The target, a DUF2845 domain-containing protein from Gammaproteobacteria (possibly a single domain of it), had the sequence: MMKTTLLAALLLLASLAQASSTLRCGSELISLGDSAWEVLRKCGEPVNQSQLGLKLQRDEYGLRYDVGVEEWIYGPRNGMYHILRFEGGRLRDIRSERNL

The starting binder, an antibody Fv, had the sequence: VH: QVQLVQSGAEVKKPGSSVKVSCKASGYTASQGLISWVRQAPGQGLEYLGIILVFMESANYNEKFKGRVTITADKSTSTAYMELSSLRSEDTAVYYCARLHIHPYSGRPDTAVWGQGTMVTVSS VL: DVVMTQSPLSLPVTLGQPASISCRSSQSLNDSDGNYNLYWFQQRPGQSPRRLIYKVSNRASGVPDRFSGSGSGTDFTLKISRVEAEDVGVYYCMQLDPPLLTFGQGTKLEIK

Here is the predicted structure of the unmutated complex.
Amino acid sequence: MMKTTLLAALLLLASLAQASSTLRCGSELISLGDSAWEVLRKCGEPVNQSQLGLKLQRDEYGLRYDVGVEEWIYGPRNGMYHILRFEGGRLRDIRSERNL
Amino acid sequence: QVQLVQSGAEVKKPGSSVKVSCKASGYTASQGLISWVRQAPGQGLEYLGIILVFMESANYNEKFKGRVTITADKSTSTAYMELSSLRSEDTAVYYCARLHIHPYSGRPDTAVWGQGTMVTVSS
Amino acid sequence: DVVMTQSPLSLPVTLGQPASISCRSSQSLNDSDGNYNLYWFQQRPGQSPRRLIYKVSNRASGVPDRFSGSGSGTDFTLKISRVEAEDVGVYYCMQLDPPLLTFGQGTKLEIK
């Protein structure tokens, strides 16, 4: 009972961390799933872009295809760097770090 | 820094197509935002479209009603602009350019332009 | 759609005298940080354009300090404090709101 509740709480915290992954760029907000064009419009050109390689994905019919994986770095802004990961031109992850 | 090198001048007949290449080189040449702009003789600058080279994702000025196609080969950091159904009024110098997008990225504006490609459309 | 209107379209200037070029947008230019995405480019005869000013008032690297930009809302100005012979060319303002780009018509600066 108690161990199961603690494990569920830990999983929920990890889930909330991913679900709350947004980034404010001035008055604009970007969120996971946004296109790279939306991110560029709202946040401007990053200070660094790195190619991370290809990732295998499947379409709704199970057919395999590759998408590019790219990392964009913004900042420093208020002492923070923001690291965005794109897969196939869609924002999939946002991290914020004081040091790179 | 980024340099943009375009393919050579072309002479085309009305109704044909032209494809201009733009190869980026420099510190992040495989990445970036490449805009296409043209300038008819004695005229101002006219925007055609833009591409994110690595993601091969393009957007267009609606004025060209699907006559323009912008593509990229991310393995060679090369963008391409193809204009179809050419008319004499498409005679222009075609530029590719890297233009800064947003101030709060922390990046200063570092716009750079290709040398231009003259396309002449004549019968 | 944003329309950028420059005036004057032709600007004859005596060497050593100031010059001023106006750029007006059809609607207020948006910037998420309160800055405007308004740029100025110079195109010398026979050359590709080059940037002069980014974000209204910031000089690009290698641009002389006789060039300055100002403005807000819909009204923006490029000033040259003392025109030199090398300043001959066409000057463009540009609004940048990716994926959209809009140029002014250009202002041809000439030495009279």

The site included helical target residues A36, W37 and L40 to C43, strand residues such as Q49, E70, W72 and Y74, and loop residues such as S27, E45 and R77. Binder residues are marked HC (heavy chain) or LC (light chain), unmarked residues belong to the target, and numbering is sequential along each chain. Nothing was assayed; all structures and effects on binding were computed. Each trial was compared with the parent sequence, the best design up to that point.

## Trial 1: HC R98Q

This mutation removed a positive charge at the base of CDR-H3. The starting binder could not be placed reliably on the target, so the arginine had no assignable contacts. With glutamine in its place, predicted affinity held. The binding mode remained uncertain, and the parent sequence was kept.

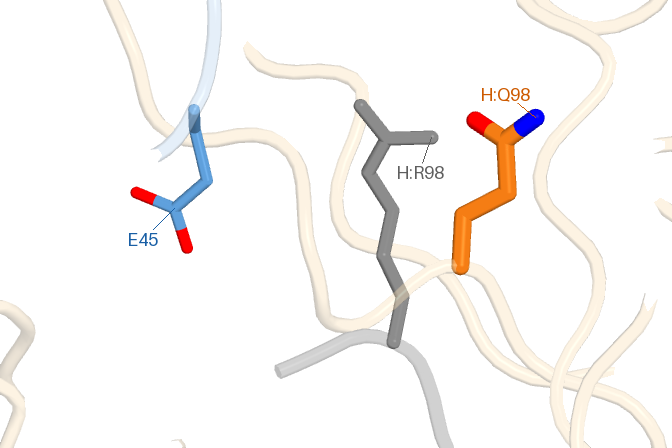
HC R98Q is shown near E45, with the old side chain gray, the new one orange and the target blue. Dashes in these pictures mark polar contacts in a single prediction; the text follows the consensus of the predictions, so the two can differ.

## Trial 2: HC L33W+I50Y+F54Y

Large aromatic residues replaced a leucine in CDR-H1 and an isoleucine and a phenylalanine in CDR-H2. The mutant was classified as affinity-reducing in the prediction. No dependable complex emerged to explain the decline, and the mutations were dropped.

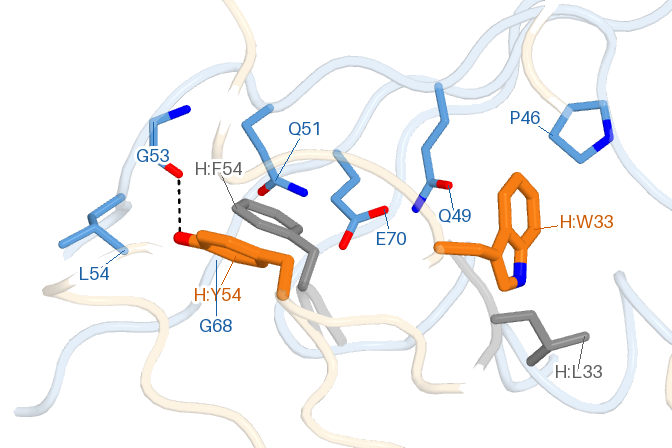
HC F54Y and HC L33W are shown with target residues including P46, Q49, Q51 and E70.

## Trial 3: HC I51D+S105A

A hydrophobic CDR-H2 residue became acidic, and a CDR-H3 serine lost its hydroxyl. Swapping in the pair was predicted to leave a weaker binder. With its placement still unresolved, no contact could be blamed, and neither mutation was kept.

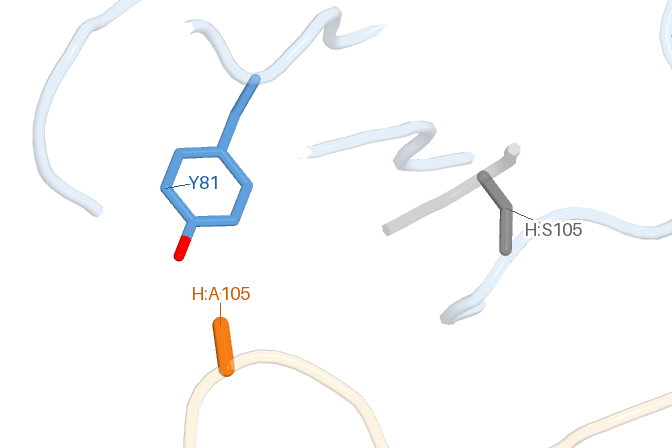
HC S105A is shown near Y81, with the old binder laid onto the new pose.

## Trial 4: HC H102F

A CDR-H3 histidine with no established partners was exchanged for a nonpolar ring. Computed binding by the variant resembled that of the parent sequence. Its orientation on the target stayed unclear, and the histidine was retained.

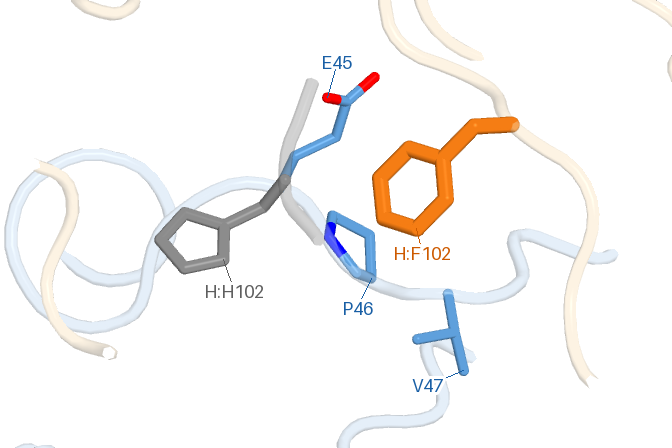
HC H102F is shown near E45, P46 and V47, with the old binder laid onto the new pose.

## Trial 5: HC R107G + LC D33S

These mutations removed a positive charge from CDR-H3 and a negative charge from CDR-L1. When both were introduced, expected affinity stayed about level. There was still no trustworthy interface to inspect, and the starting design remained the parent sequence.

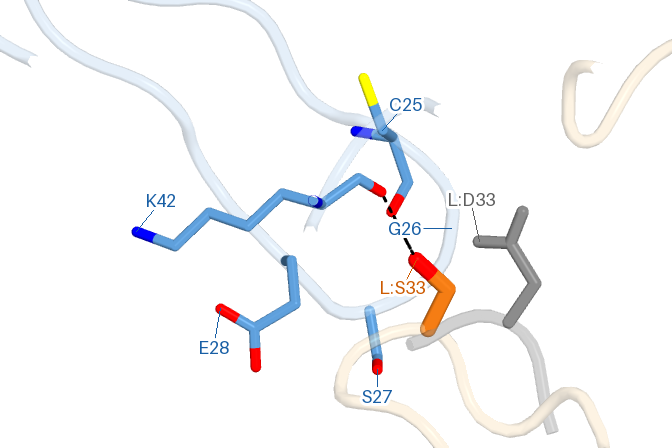
LC D33S is shown near G26, S27, E28 and K42, with the old binder laid onto the new pose.

## Trial 6: HC L33T+P103K

A CDR-H1 leucine became threonine and a CDR-H3 proline became lysine; neither old residue had defined contacts. The prediction classed this mutant as strongly affinity-enhancing, and it became the parent sequence.

The binder now adopted a well-defined pose. HC K103 donated a hydrogen bond to the backbone of R41 and lay against C43 and G44, while HC T33 only grazed L40 and E45. Lysine suits the end of a helix, where backbone carbonyls are exposed. Removing proline may also have freed the loop, or the smaller threonine may have relieved crowding, but the two mutations were not tested separately.

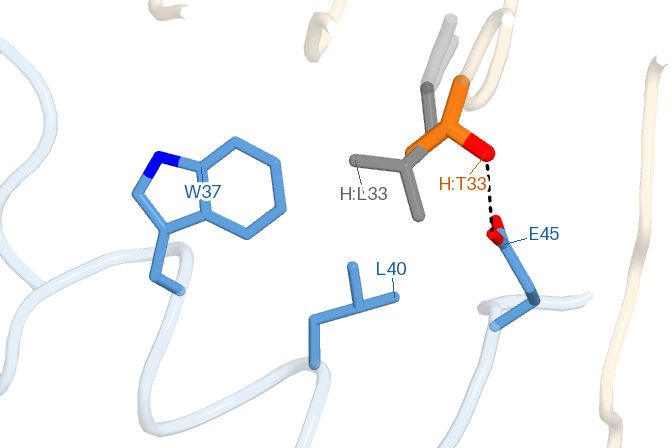
HC L33T is shown with W37, L40 and E45.

## Trial 7: HC M55Y

In CDR-H2, HC M55 nestled among A36, E70, W72, F86 and G89, and its backbone hydrogen-bonded to E70. Swapping in tyrosine left a far weaker predicted binder, so methionine stayed.

Tyrosine kept most of those neighbours and formed hydrogen bonds to E70 and W72, but lost F86. Elsewhere, HC F54 reached S50 and the HC Y104 backbone bonded to R77, while LC P98 left L40. A flexible, nonpolar chain probably fitted this largely hydrophobic patch better than a rigid ring, whatever hydrogen bonds the ring added.

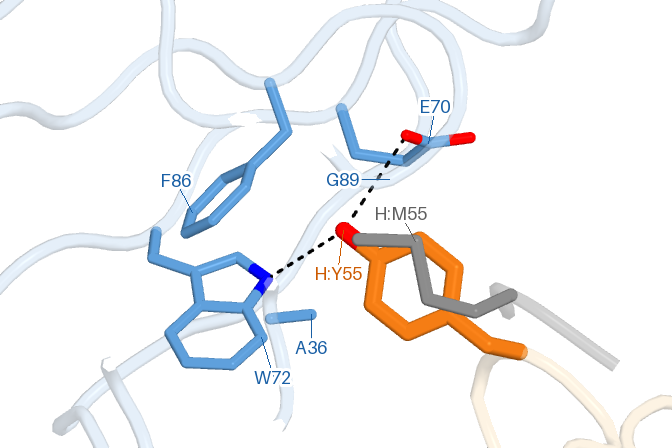
HC M55Y is shown with A36, E70, W72, F86 and G89.

## Trial 8: HC L52Y

Tyrosine here replaced HC L52, which rested against A36, W37 and W72. Modelled binding by the variant trailed far behind that of the parent sequence, and it was discarded. The binder could no longer be positioned with confidence, which suggested that the space beside the two tryptophans could not accept a longer, polar-tipped side chain.

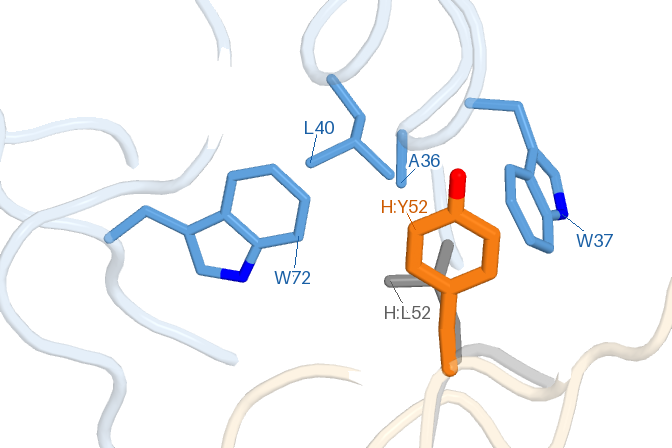
HC L52Y is shown with A36, W37, L40 and W72, with the variant laid onto the earlier design's pose.

## Trial 9: LC P99W

LC P99, a CDR-L3 residue in contact with W37, was changed to tryptophan. With this mutation, predicted affinity fell sharply, and proline was retained.

The indole touched both W37 and R41, and HC S57 and LC P98 gained packing contacts. However, HC L52 lost A36, and the HC K103 hydrogen bond moved from the backbone of R41 to that of K42. The added bulk, or the loss of proline's rigidity, may have shifted the binder's seating.

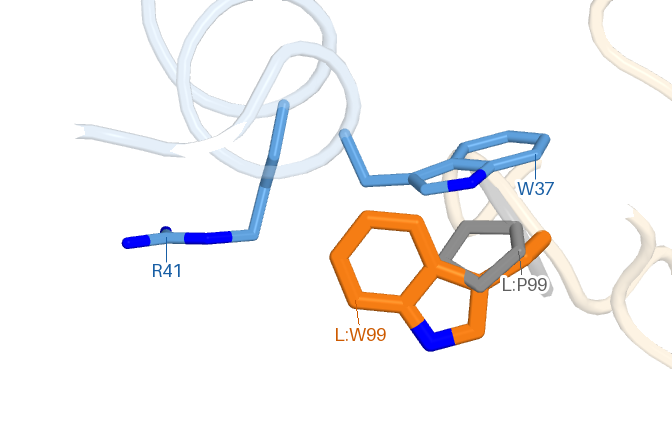
LC P99W is shown with W37 and R41.

## Trial 10: HC S57I+H100S + LC N37R

Before mutation, HC S57 hydrogen-bonded to W37, HC H100 leaned on E45, and LC N37 had no persistent partner on the target. The triple mutant was computed to be affinity-enhancing and became the parent sequence.

HC I57 laid a nonpolar surface against W37, HC S100 hydrogen-bonded to E45, and the long LC R37 side chain bonded to the backbone of R41. Contacts also formed between HC F54 and S50, HC N59 and W37, and HC I101 and L40. In exchange, HC L52 lost A36, HC M55 lost G89, and HC G32 lost its backbone hydrogen bond to Q49. Each new side chain plausibly suited its partner, but none could be credited alone.

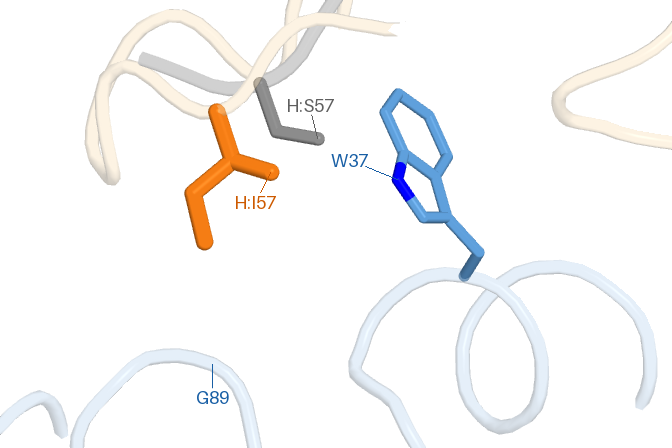
HC S57I is shown with W37 and G89.

## Trial 11: HC A58P

HC A58 made only glancing contact with W37. Swapping in proline was expected to leave an about equally good binder. Proline likewise just brushed W37, so this side chain probably contributed little to the interface. Alanine was kept.

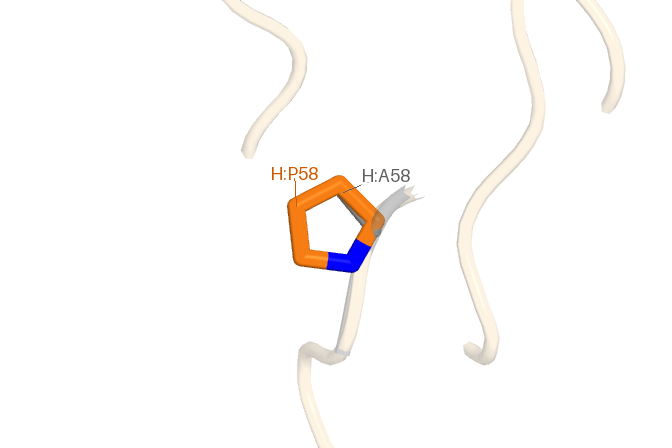
HC A58P is shown with no target residue close enough to be drawn.

## Trial 12: HC I57Y+Y104H + LC S32R

Of the residues replaced, HC I57 touched W37, and LC S32 hydrogen-bonded to S27 and E28. HC Y104 sat among C25, Y74, G75, R77 and H82, hydrogen-bonding to H82 and, through its backbone, to C43 and R77. Predicted binding by the variant trailed that of the parent sequence, and all three mutations were dropped.

HC H104 scarcely reached R77, LC R32 met S27 without the serine's hydrogen bonds, and HC Y57 contacted W37 and G89. HC S100 lost its bond to E45, while HC K103 gained one to the K42 backbone. Vacating the surface under HC Y104 was a plausible cause, although the other mutations could have contributed.

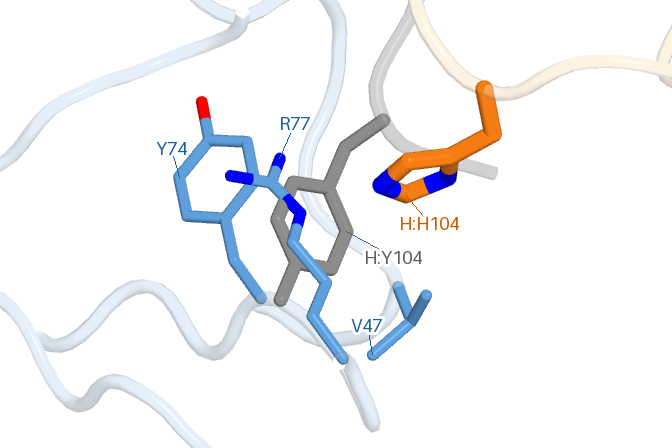
HC Y104H is shown with V47, Y74 and R77, with the old binder laid onto the new pose.

## Trial 13: HC F54L

HC F54 lay along the target strand at Q49, S50 and Q51. When leucine was put in its place, predicted affinity rose, and the variant became the parent sequence.

Leucine kept Q49 and S50 but gave up Q51. In neighbouring CDR-H1, HC Q31 gained a hydrogen bond to N48, and the HC G32 backbone regained its bond to Q49. The smaller side chain may have let that loop settle closer to the strand.

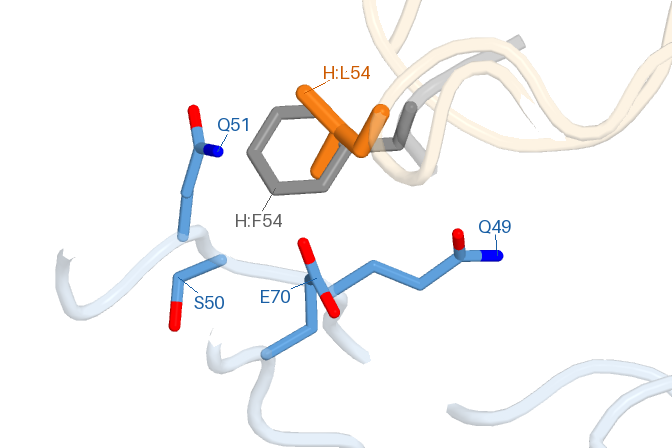
HC F54L is shown with Q49, S50, Q51 and E70.

## Trial 14: HC N59D

HC N59, which bordered W37, was replaced by the similarly shaped but charged aspartate. The mutant's predicted classification was affinity-neutral, and it was not carried forward.

Aspartate preserved the W37 contact, which apparently depended little on charge. HC S100 traded its hydrogen bond to E45 for simple contact, and HC H102 also came against E45.

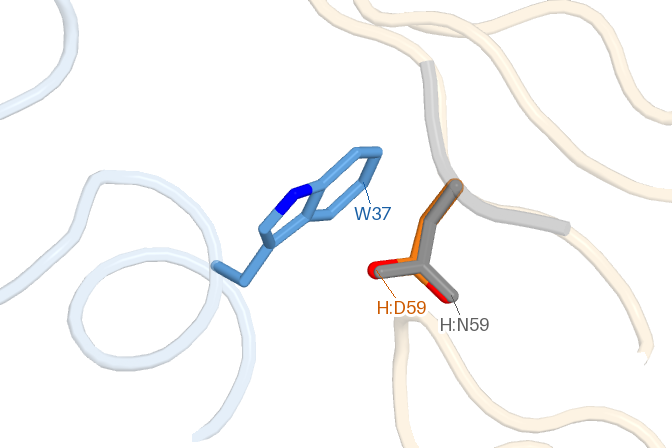
HC N59D is shown with W37.

## Trial 15: HC Y104W

HC Y104 contacted C25, Y74, G75, R77 and H82, with a hydrogen bond to H82 and a main-chain pairing with C43. Swapping in tryptophan left a binder of about equal modelled strength, and tyrosine was kept.

Tryptophan retained only the contacts with C25 and R77. Its broad ring may have compensated for the losses, but the contacts did not fully explain this tolerance. LC D33 also lost its packing against S27.

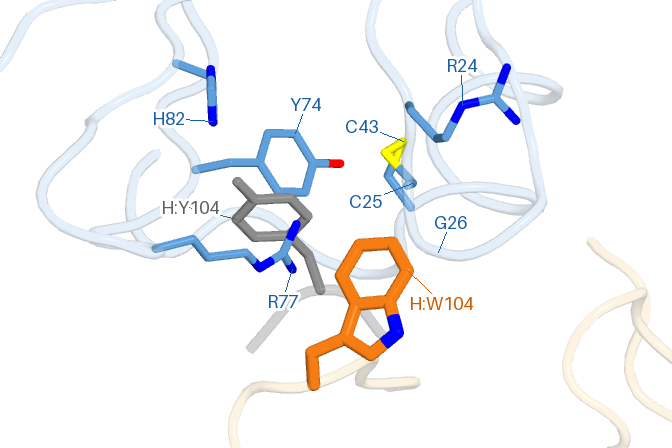
HC Y104W is shown with target residues including C25, C43, Y74, R77 and H82.

## What the predictions favored

The best design carried HC L33T+F54L+S57I+H100S+P103K + LC N37R and was predicted to bind far better than the start, with a confidently modelled interface.

Its sequence was: VH: QVQLVQSGAEVKKPGSSVKVSCKASGYTASQGTISWVRQAPGQGLEYLGIILVLMEIANYNEKFKGRVTITADKSTSTAYMELSSLRSEDTAVYYCARLSIHKYSGRPDTAVWGQGTMVTVSS VL: DVVMTQSPLSLPVTLGQPASISCRSSQSLNDSDGNYRLYWFQQRPGQSPRRLIYKVSNRASGVPDRFSGSGSGTDFTLKISRVEAEDVGVYYCMQLDPPLLTFGQGTKLEIK

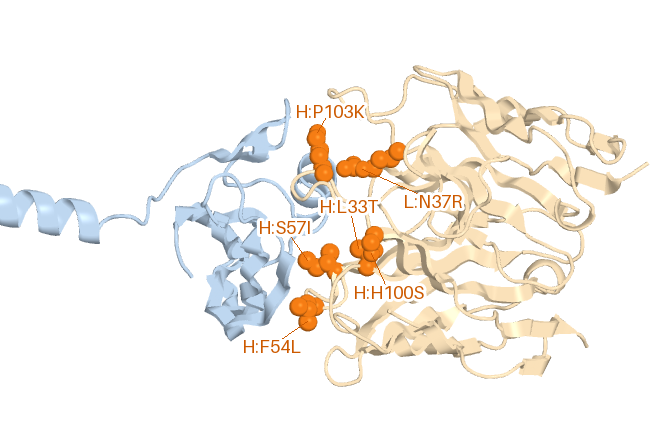
The final complex is shown with the target pale blue, the binder pale orange and side chains that differ from the start as orange spheres.

The predictions favored aliphatic or flexible nonpolar side chains around W37 and W72, supplied by HC I50, HC L52, HC M55, HC I57 and LC P99. Beside Q49 and S50, leucine was preferred to phenylalanine at HC 54.

A defined pose first came with threonine at HC 33 and lysine at HC 103 together. Around the helix end, the favored design offered hydrogen bonds from HC S100 and the HC I101 backbone to E45, and from LC R37 and the LC P98 backbone to R41. Small polar residues, LC S32 and LC D33, met the S27 loop. At HC 104, a large aromatic, either tyrosine or tryptophan, served against C25 and R77.

The clearest changes to avoid were tyrosine at HC 52 or HC 55 and tryptophan at LC 99; histidine at HC 104 was suspect but never tested alone. Around the target's two tryptophans, predicted affinity appeared to depend more on fit than on added bulk or hydrogen bonds.